Editing a minibinder against the OCT domain of Obg

The target is the OCT domain of the GTPase Obg from Moorella thermoacetica.

Target sequence: VTAPEEEKVTALAPEELTIEREGQVFIVKNPDVERRVAMTYLDNEEAVRRLQVYLKQKGVDDALRRAGAATGAIIRIGKFEFEYVE

Starting binder sequence: QSAEERALERQAERLASRFDRAVANGDATRSRLKELAFNLLYLKNKVEEVGNERLLRFVADVISRVEEEARRQ

Here is the predicted structure of the unmutated complex.
């Protein structure tokens, strides 16, 4: 398994986001972002709203647009997928 | 209606269909239901921004159904 393709042991990715493509899926790679999504009650409206604010502040939306994501694109963060809406 | 609203509507319909199929196929696992809930809540916030009340009620209804199913799992 070579999931950590460029992965030399980097202690913590600072605030950098990496967007990988797997077919039509855009994969967001950032330990803080992945952890935040994993810890969010994804079926709680307020929690999801706060997560969206967090993702915007981290630049996830901008990174996805720069990577070519458009409305309808599938985004994966950790174990979860959702459709991107600009 | 804008192109953005049409895209949101299609996305809502796709998510509702995915939920219905998951239940029908006996594949409405906790993990899948959480993923659907996240998608629907994320979409709901965008729908609120555009102010489409009919679509908002549709999305909210699907969310309620997903949450109810999740409690059964």
């Amino acid at each position: 398994v070579t999931a950590p393709e460029e992965e030399k042991v980097t202690a913590l990715a600072p605030e950098e986001l990496t967007i990988e493509r797997e077919g039509q899926v855009f994969i967001v790679k950032n330990p803080d972002v992945e952890r935040r999504v994993a810890m969010t009650y994804l079926d709680n409206e307020e929690a999801v709203r706060r997560l969206q604010v967090y993702l915007k502040q981290k630049g996830v939306d901008d990174a996805l647009r720069r990577a070519g994501a458009a409305t309808g694109a599938i985004i994966r963060i950790g174990k979860f997928e959702f459709e991107y809406v600009e | 209606q804008s192109a953005e609203e049409r895209a949101l509507e299609r996305q809502a319909e796709r998510l509702a269909s995915r939920f219905d199929r998951a239940v029908a196929n006996g594949d409405a696992t906790r993990s899948r239901l959480k993923e659907l809930a996240f998608n629907l809540l994320y979409l709901k916030n965008k729908v609120e921004e555009v102010g489409n009340e009919r679509l908002l009620r549709f999305v909210a209804d699907v969310i309620s159904r997903v949450e109810e199913e999740a409690r059964r799992q």

Every structure and binding outcome here is computed rather than measured.

Q: What happens when the first trial changes binder phenylalanine 38 to valine and asparagine 45 to glutamate? Both sit on helix 2, where Phe38 nestles among target Leu42, Val48, Leu51 and Phe82, and Asn45 hydrogen-bonds to target Arg49 and Gln52.

A: The variant ranks worse, so the starting design remains the template, the best design so far. The model cannot place the variant reliably. Valine may underfill the hydrophobic patch, though either edit could be responsible.

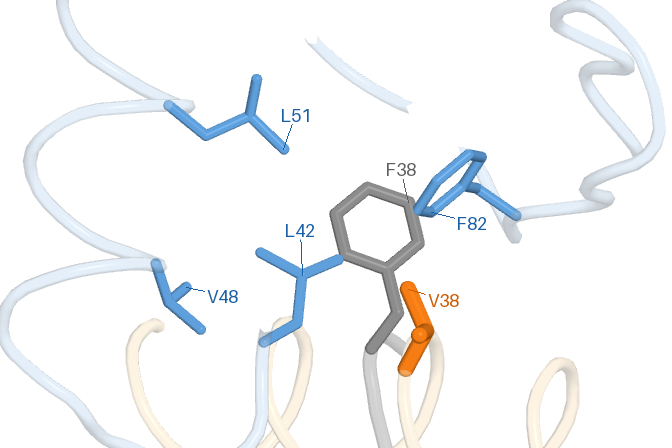
Phenylalanine 38 to valine near target Leu42, Val48, Leu51 and Phe82, with the old side chain gray, the new orange and the target blue. Dashes in these pictures mark polar contacts in a single prediction; the discussion ignores those that don't recur across predictions.

Q: What about glutamate 35 to aspartate with lysine 46 to arginine? On helix 2, Glu35 hydrogen-bonds to the backbone of target Glu81, close to its like charge. Lys46 touches target Val85 and bonds to the Glu86 backbone.

A: The ranking hardly moves, and the template stays. Asp35 rests against target Phe80 instead, while Arg46 adds a hydrogen bond to the target's Val85 backbone. Both edits preserve charge, which may explain the tie.

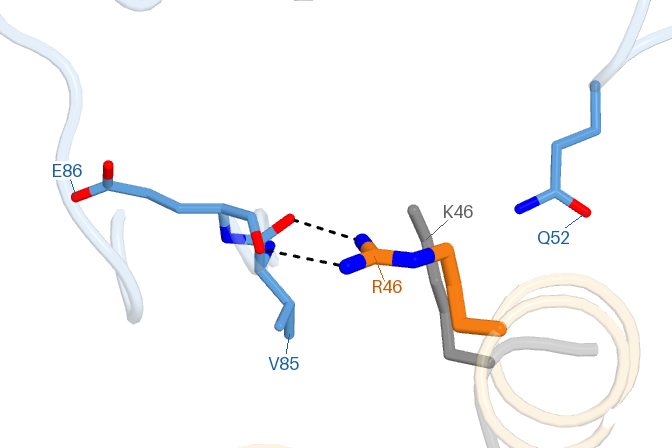
Lysine 46 to arginine, with target Gln52, Val85 and Glu86.

Q: How do leucine 41 to arginine and lysine 46 to methionine fare? Leu41, on helix 2, lies against target Asp43, Glu45 and Val48, while Lys46 reaches the target's last two residues.

A: By the model, this design is less likely to bind, and its placement is uncertain. Arginine's charge may sit poorly beside target Val48, but the edits are not separated here.

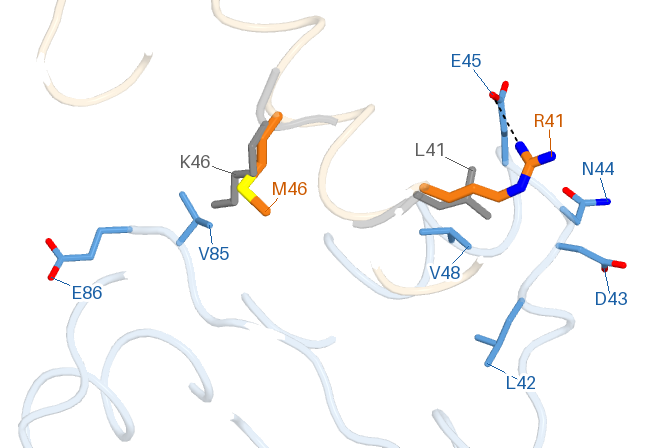
Leucine 41 to arginine and lysine 46 to methionine, with target Asp43, Glu45, Val48, Val85 and Glu86.

Q: What follows from alanine 7 to arginine and tyrosine 42 to leucine? Ala7, on helix 1, grazes target Thr71. Tyr42, on helix 2, contacts target Gln52 and Phe82, and its backbone hydrogen-bonds to that glutamine.

A: The pair ranks worse and is dropped. Without a dependable predicted complex, there are no contacts to explain why.

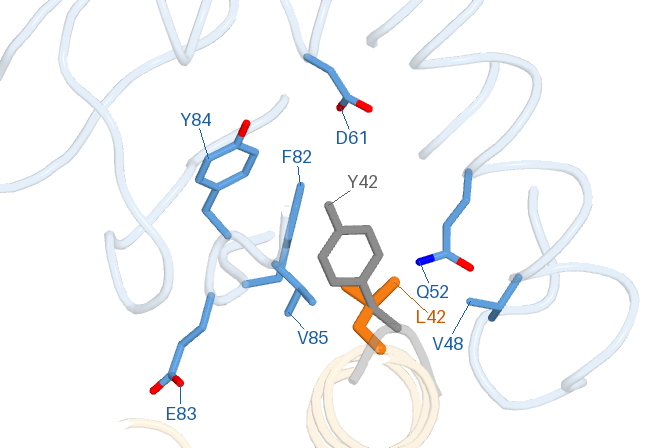
Tyrosine 42 to leucine, with target Val48, Gln52 and Phe82.

Q: And leucine 41 to valine with asparagine 45 to tyrosine? Leu41 covers target Asp43, Glu45 and Val48, and Asn45 bonds to target Arg49 and Gln52.

A: Binding is less likely by the model, which finds no convincing arrangement. Valine may have too little reach, or tyrosine may crowd the target's helix.

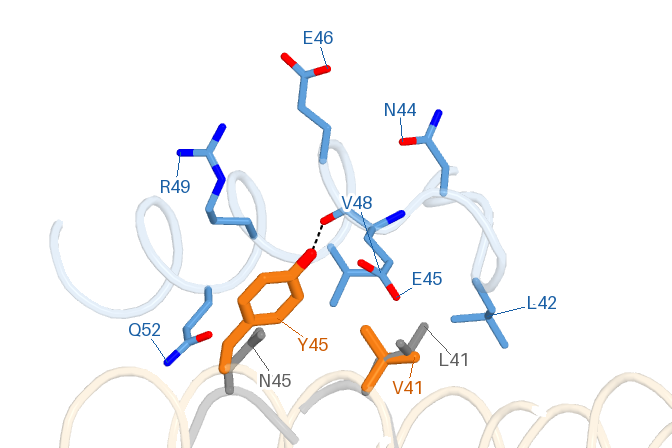
Leucine 41 to valine and asparagine 45 to tyrosine, with target Glu45, Val48, Arg49 and Gln52.

Q: What comes of phenylalanine 38 to leucine and tyrosine 42 to glutamate? Both original rings touch target Phe82, and Phe38 also meets target Leu42, Val48 and Leu51.

A: This trial ranks worse, with no trustworthy fit. Shrinking one hydrophobic side chain while putting a charge beside it plausibly leaves the target's nonpolar patch poorly covered.

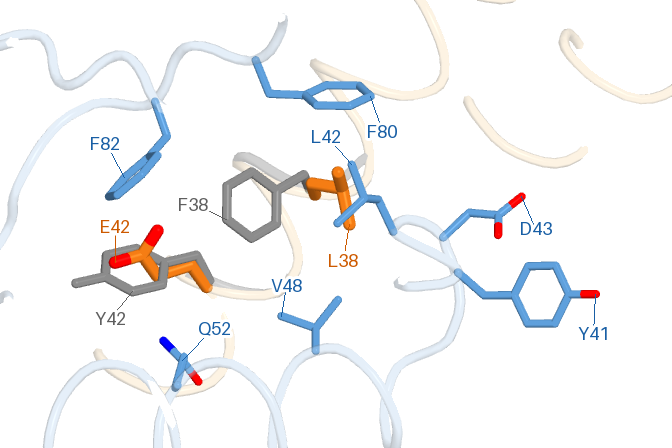
Phenylalanine 38 to leucine and tyrosine 42 to glutamate, overlaid on the earlier pose near target Val48, Gln52 and Phe82.

Q: How about tyrosine 42 to leucine with asparagine 45 to isoleucine? Tyr42 lies on target Gln52 and Phe82, and Asn45 hydrogen-bonds to target Arg49 and Gln52.

A: The design ranks far better and becomes the template. Leu42 contacts target Val48, Gln52 and Phe82, and Ile45 contacts target Val48, Arg49 and Gln52. Burying Val48 probably outweighs the lost hydrogen bonds and the new closeness of binder Lys44 to the like-charged target Arg49. The same leucine edit ranks worse when paired with Arg7, so its partner matters, and neither edit earns the credit alone.

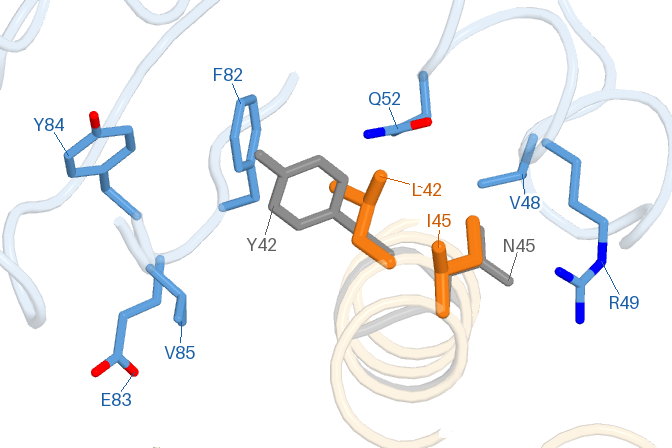
Tyrosine 42 to leucine and asparagine 45 to isoleucine, with target Val48, Arg49, Gln52 and Phe82.

Q: What does leucine 41 to tryptophan do on its own? In this template, Leu41 still touches target Asp43, Glu45 and Val48.

A: It makes binding far less likely, by the model, and leaves the complex unresolved. The double ring may be too bulky for this spot.

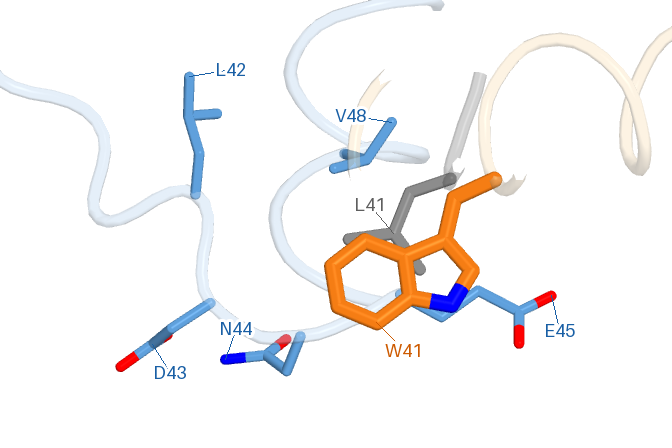
Leucine 41 to tryptophan, with target Asp43, Glu45 and Val48.

Q: What about leucine 42 to tryptophan and isoleucine 45 to phenylalanine? Between them, the old side chains cover target Val48, Arg49, Gln52 and Phe82.

A: The result ranks far worse. Trp42 reaches target Leu55 but leaves Val48, and Phe45 picks up target Glu45 while binder Lys44 stops resting against it. The larger rings appear to disturb a close fit, even as they reach new neighbors.

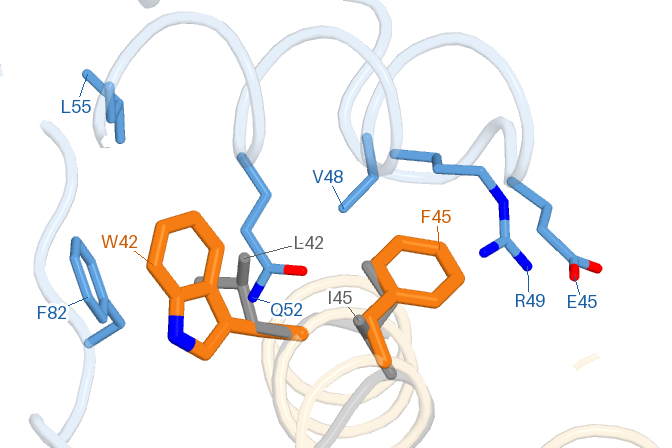
Leucine 42 to tryptophan and isoleucine 45 to phenylalanine, with target Glu45, Val48, Gln52 and Leu55.

Q: How does leucine 41 to asparagine fare? It puts a polar group of similar size where leucine meets target Asp43, Glu45 and Val48.

A: The model rates it far less likely to bind. Asn41 hydrogen-bonds to the backbone of target Leu42 but loses Asp43, and binder Phe38 gains target Phe80. The new bond probably fails to repay the loss of nonpolar surface.

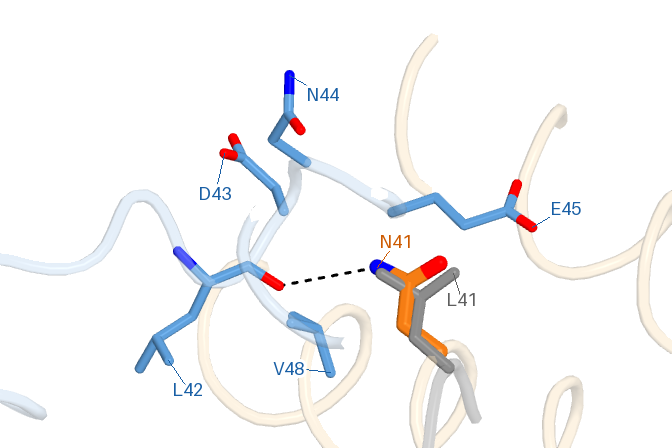
Leucine 41 to asparagine, with target Leu42, Asp43, Glu45 and Val48.

Q: And glutamate 35 to asparagine? Glu35 leans on target Glu81 and bonds to its backbone, bringing negative charges together.

A: It ranks about the same, so the template is unchanged. Asn35 keeps the backbone bond but sheds both the like charge and the packing, suggesting that the repulsion costs little.

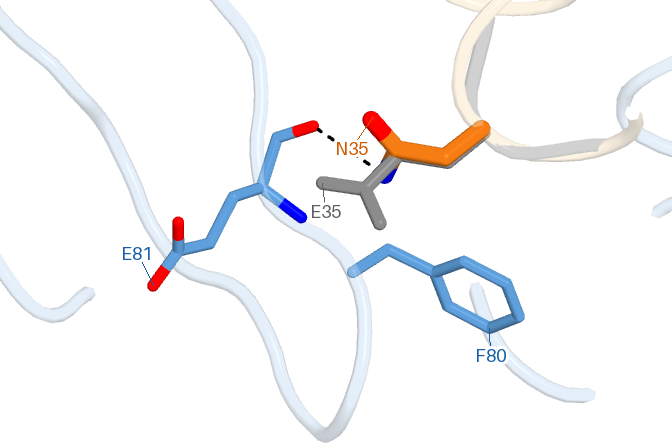
Glutamate 35 to asparagine, with target Phe80 and Glu81.

Q: What happens with glutamate 35 to arginine and leucine 42 to glutamate? Glu35 sits by target Glu81, and binder Leu42 covers target Val48, Gln52 and Phe82.

A: The pair ranks far worse, and no reliable complex emerges. Burying a charge at position 42 is the likelier problem, consistent with the earlier glutamate there, though neither trial isolates it.

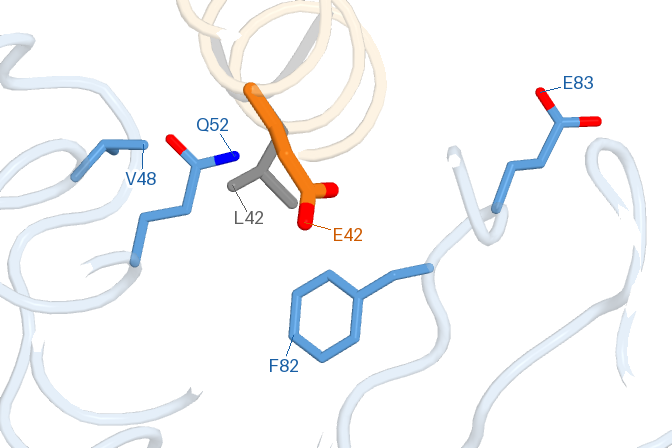
Leucine 42 to glutamate, with target Val48, Gln52 and Phe82.

Q: What of asparagine 39 to lysine and lysine 44 to phenylalanine, both on helix 2? Asn39 hydrogen-bonds to the target backbone at Glu81 and Glu83 and touches Phe82. Lys44 forms a salt bridge with target Glu45.

A: Binding becomes far less likely by the model, which cannot settle on a placement. An amide can both donate and accept hydrogen bonds along a strand, whereas lysine only donates, and phenylalanine cannot form a salt bridge. Either loss could matter.

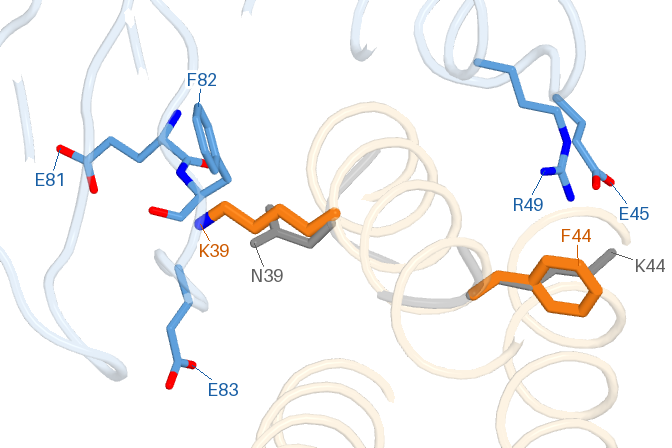
Asparagine 39 to lysine and lysine 44 to phenylalanine, overlaid on the earlier pose near target Glu45, Glu81 and Glu83.

Q: What does leucine 41 to tyrosine do? The leucine's neighbors remain target Asp43, Glu45 and Val48.

A: This edit ranks better and joins the template. Tyr41 keeps those contacts and adds target Asn44. Its single ring may supply the nonpolar surface that asparagine lacks without tryptophan's width, while its hydroxyl suits a polar loop.

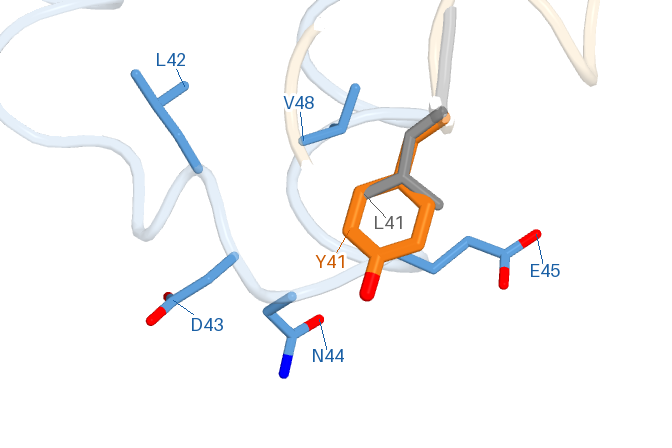
Leucine 41 to tyrosine, with target Asp43, Asn44, Glu45 and Val48.

Q: How about lysine 46 to arginine alone? Here Lys46 hydrogen-bonds to the backbone of target Val85.

A: The ranking is essentially level, and lysine stays. Arg46 bonds to the target backbone at Val85 and Glu86 and rests on the valine. Extra contacts at a possibly mobile chain end may be worth little.

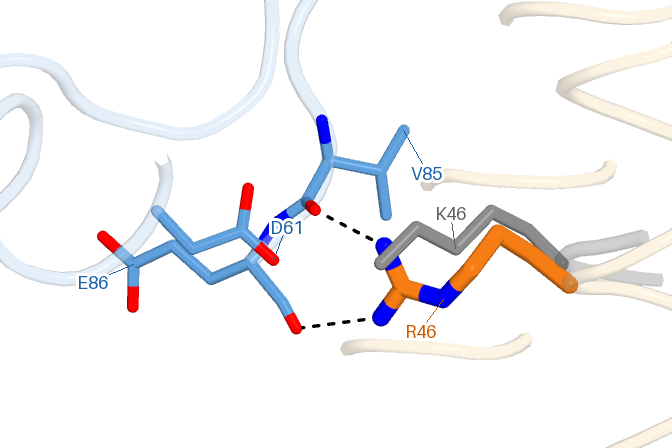
Lysine 46 to arginine, with target Asp61, Val85 and Glu86.

Q: What comes of glutamate 4 to arginine and alanine 70 to leucine? Glu4, on helix 1, only brushes target Val85 and Glu86, and Ala70, on helix 3, has no consistent target contact.

A: The design is more likely to bind, by the model, and both edits enter the template. Arg4 brushes the same residues, and Leu70 grazes target Asp43. Binder Lys46 now rests on target Val85, while binder Lys34 leaves target Leu42 and Phe80. These contacts do not clearly explain the gain, though a more positive binder may suit this acidic surface.

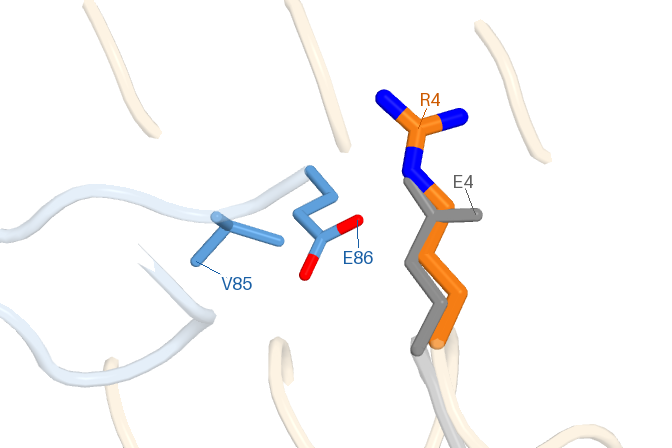
Glutamate 4 to arginine, with target Val85 and Glu86.

Q: And arginine 14 to lysine with lysine 46 to methionine? Arg14, on helix 1, forms a salt bridge with target Glu83, while Lys46 touches target Val85 and bonds to its backbone.

A: The pair ties with the template and is not kept. Lys14 preserves the bridge, Met46 touches target Val85 without the bond, and binder Arg4 settles against target Glu86. The bond at position 46 seems dispensable, which points toward Arg41 as the trouble in the earlier methionine trial.

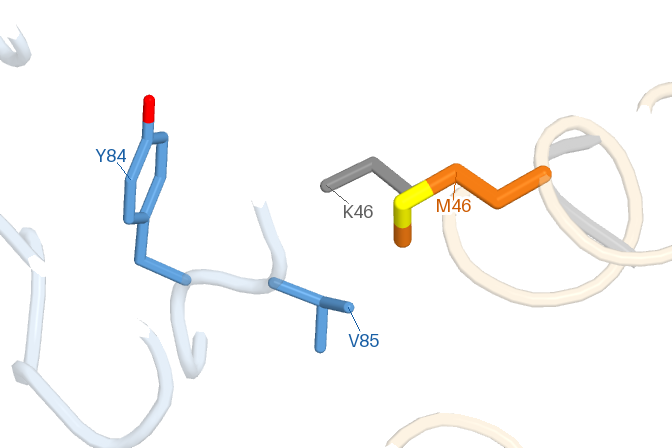
Lysine 46 to methionine, with target Tyr84 and Val85.

Q: What about lysine 34 to asparagine and glutamate 35 to arginine? On helix 2, Lys34 touches target Asp43, and Glu35 lies near target Glu81.

A: The model finds binding about as likely, and the template stands. Asn34 meets target Leu42, while Arg35 only skims target Phe80 and Glu81. Elsewhere, binder Ala7 and Gln11 gain target Thr71, but binder Leu8 and Ala37 lose target Val85 and Asp43, respectively. The charge reversal yields no salt bridge, and the other shifts may cancel.

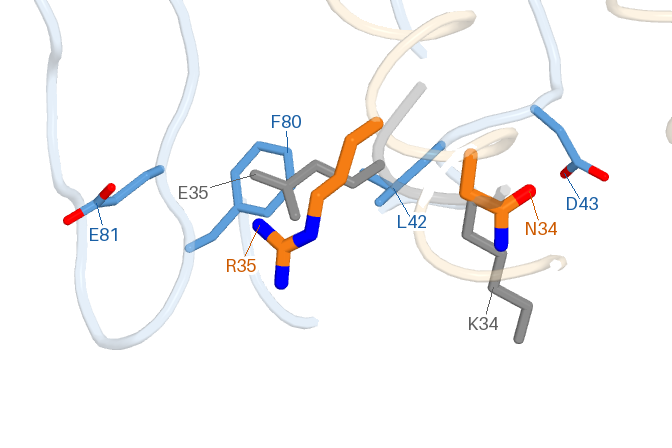
Lysine 34 to asparagine and glutamate 35 to arginine, with target Leu42, Asp43, Phe80 and Glu81.

The best design overall carries glutamate 4 to arginine, leucine 41 to tyrosine, tyrosine 42 to leucine, asparagine 45 to isoleucine and alanine 70 to leucine. It ranks far better than the start, with a confidently predicted interface.

Final binder sequence: QSARERALERQAERLASRFDRAVANGDATRSRLKELAFNLYLLKIKVEEVGNERLLRFVADVISRVEEELRRQ

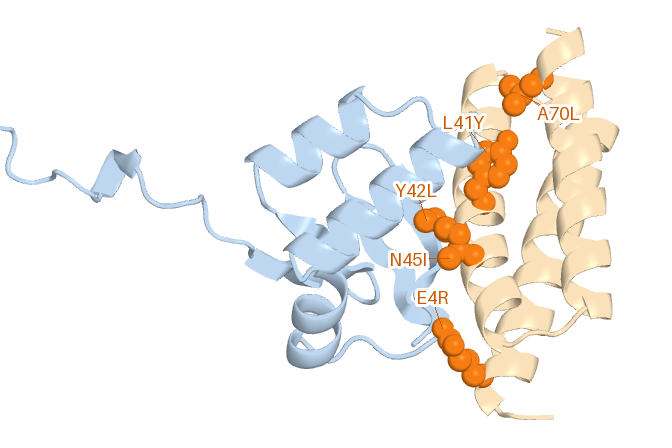
The final complex, with the target pale blue, the binder pale orange and the changed side chains as orange spheres.

Against this target, the predictions favor a hydrophobic face on binder helix 2. Phe38 fills the patch formed by target Leu42, Val48, Leu51 and Phe82, while medium aliphatic side chains at binder positions 42 and 45 fit along the target's helix. Tyrosine is the best residue tried at binder position 41, and in the final design it also bonds to the backbone of target Asp43.

Around that core, the favored design keeps Asn39 bonded to the target's strand, with salt bridges from binder Arg14, Lys44 and Glu48 to target Glu83, Glu45 and Arg49, respectively. On the binder, Arg4 and Leu70 help as a pair, and positions 35 and 46 tolerate several side chains. The predictions argue against tryptophan or asparagine at 41. On the weaker evidence of paired edits, they also disfavor shrinking Phe38, glutamate at 42, large rings at both 42 and 45, and replacing Asn39 and Lys44 together.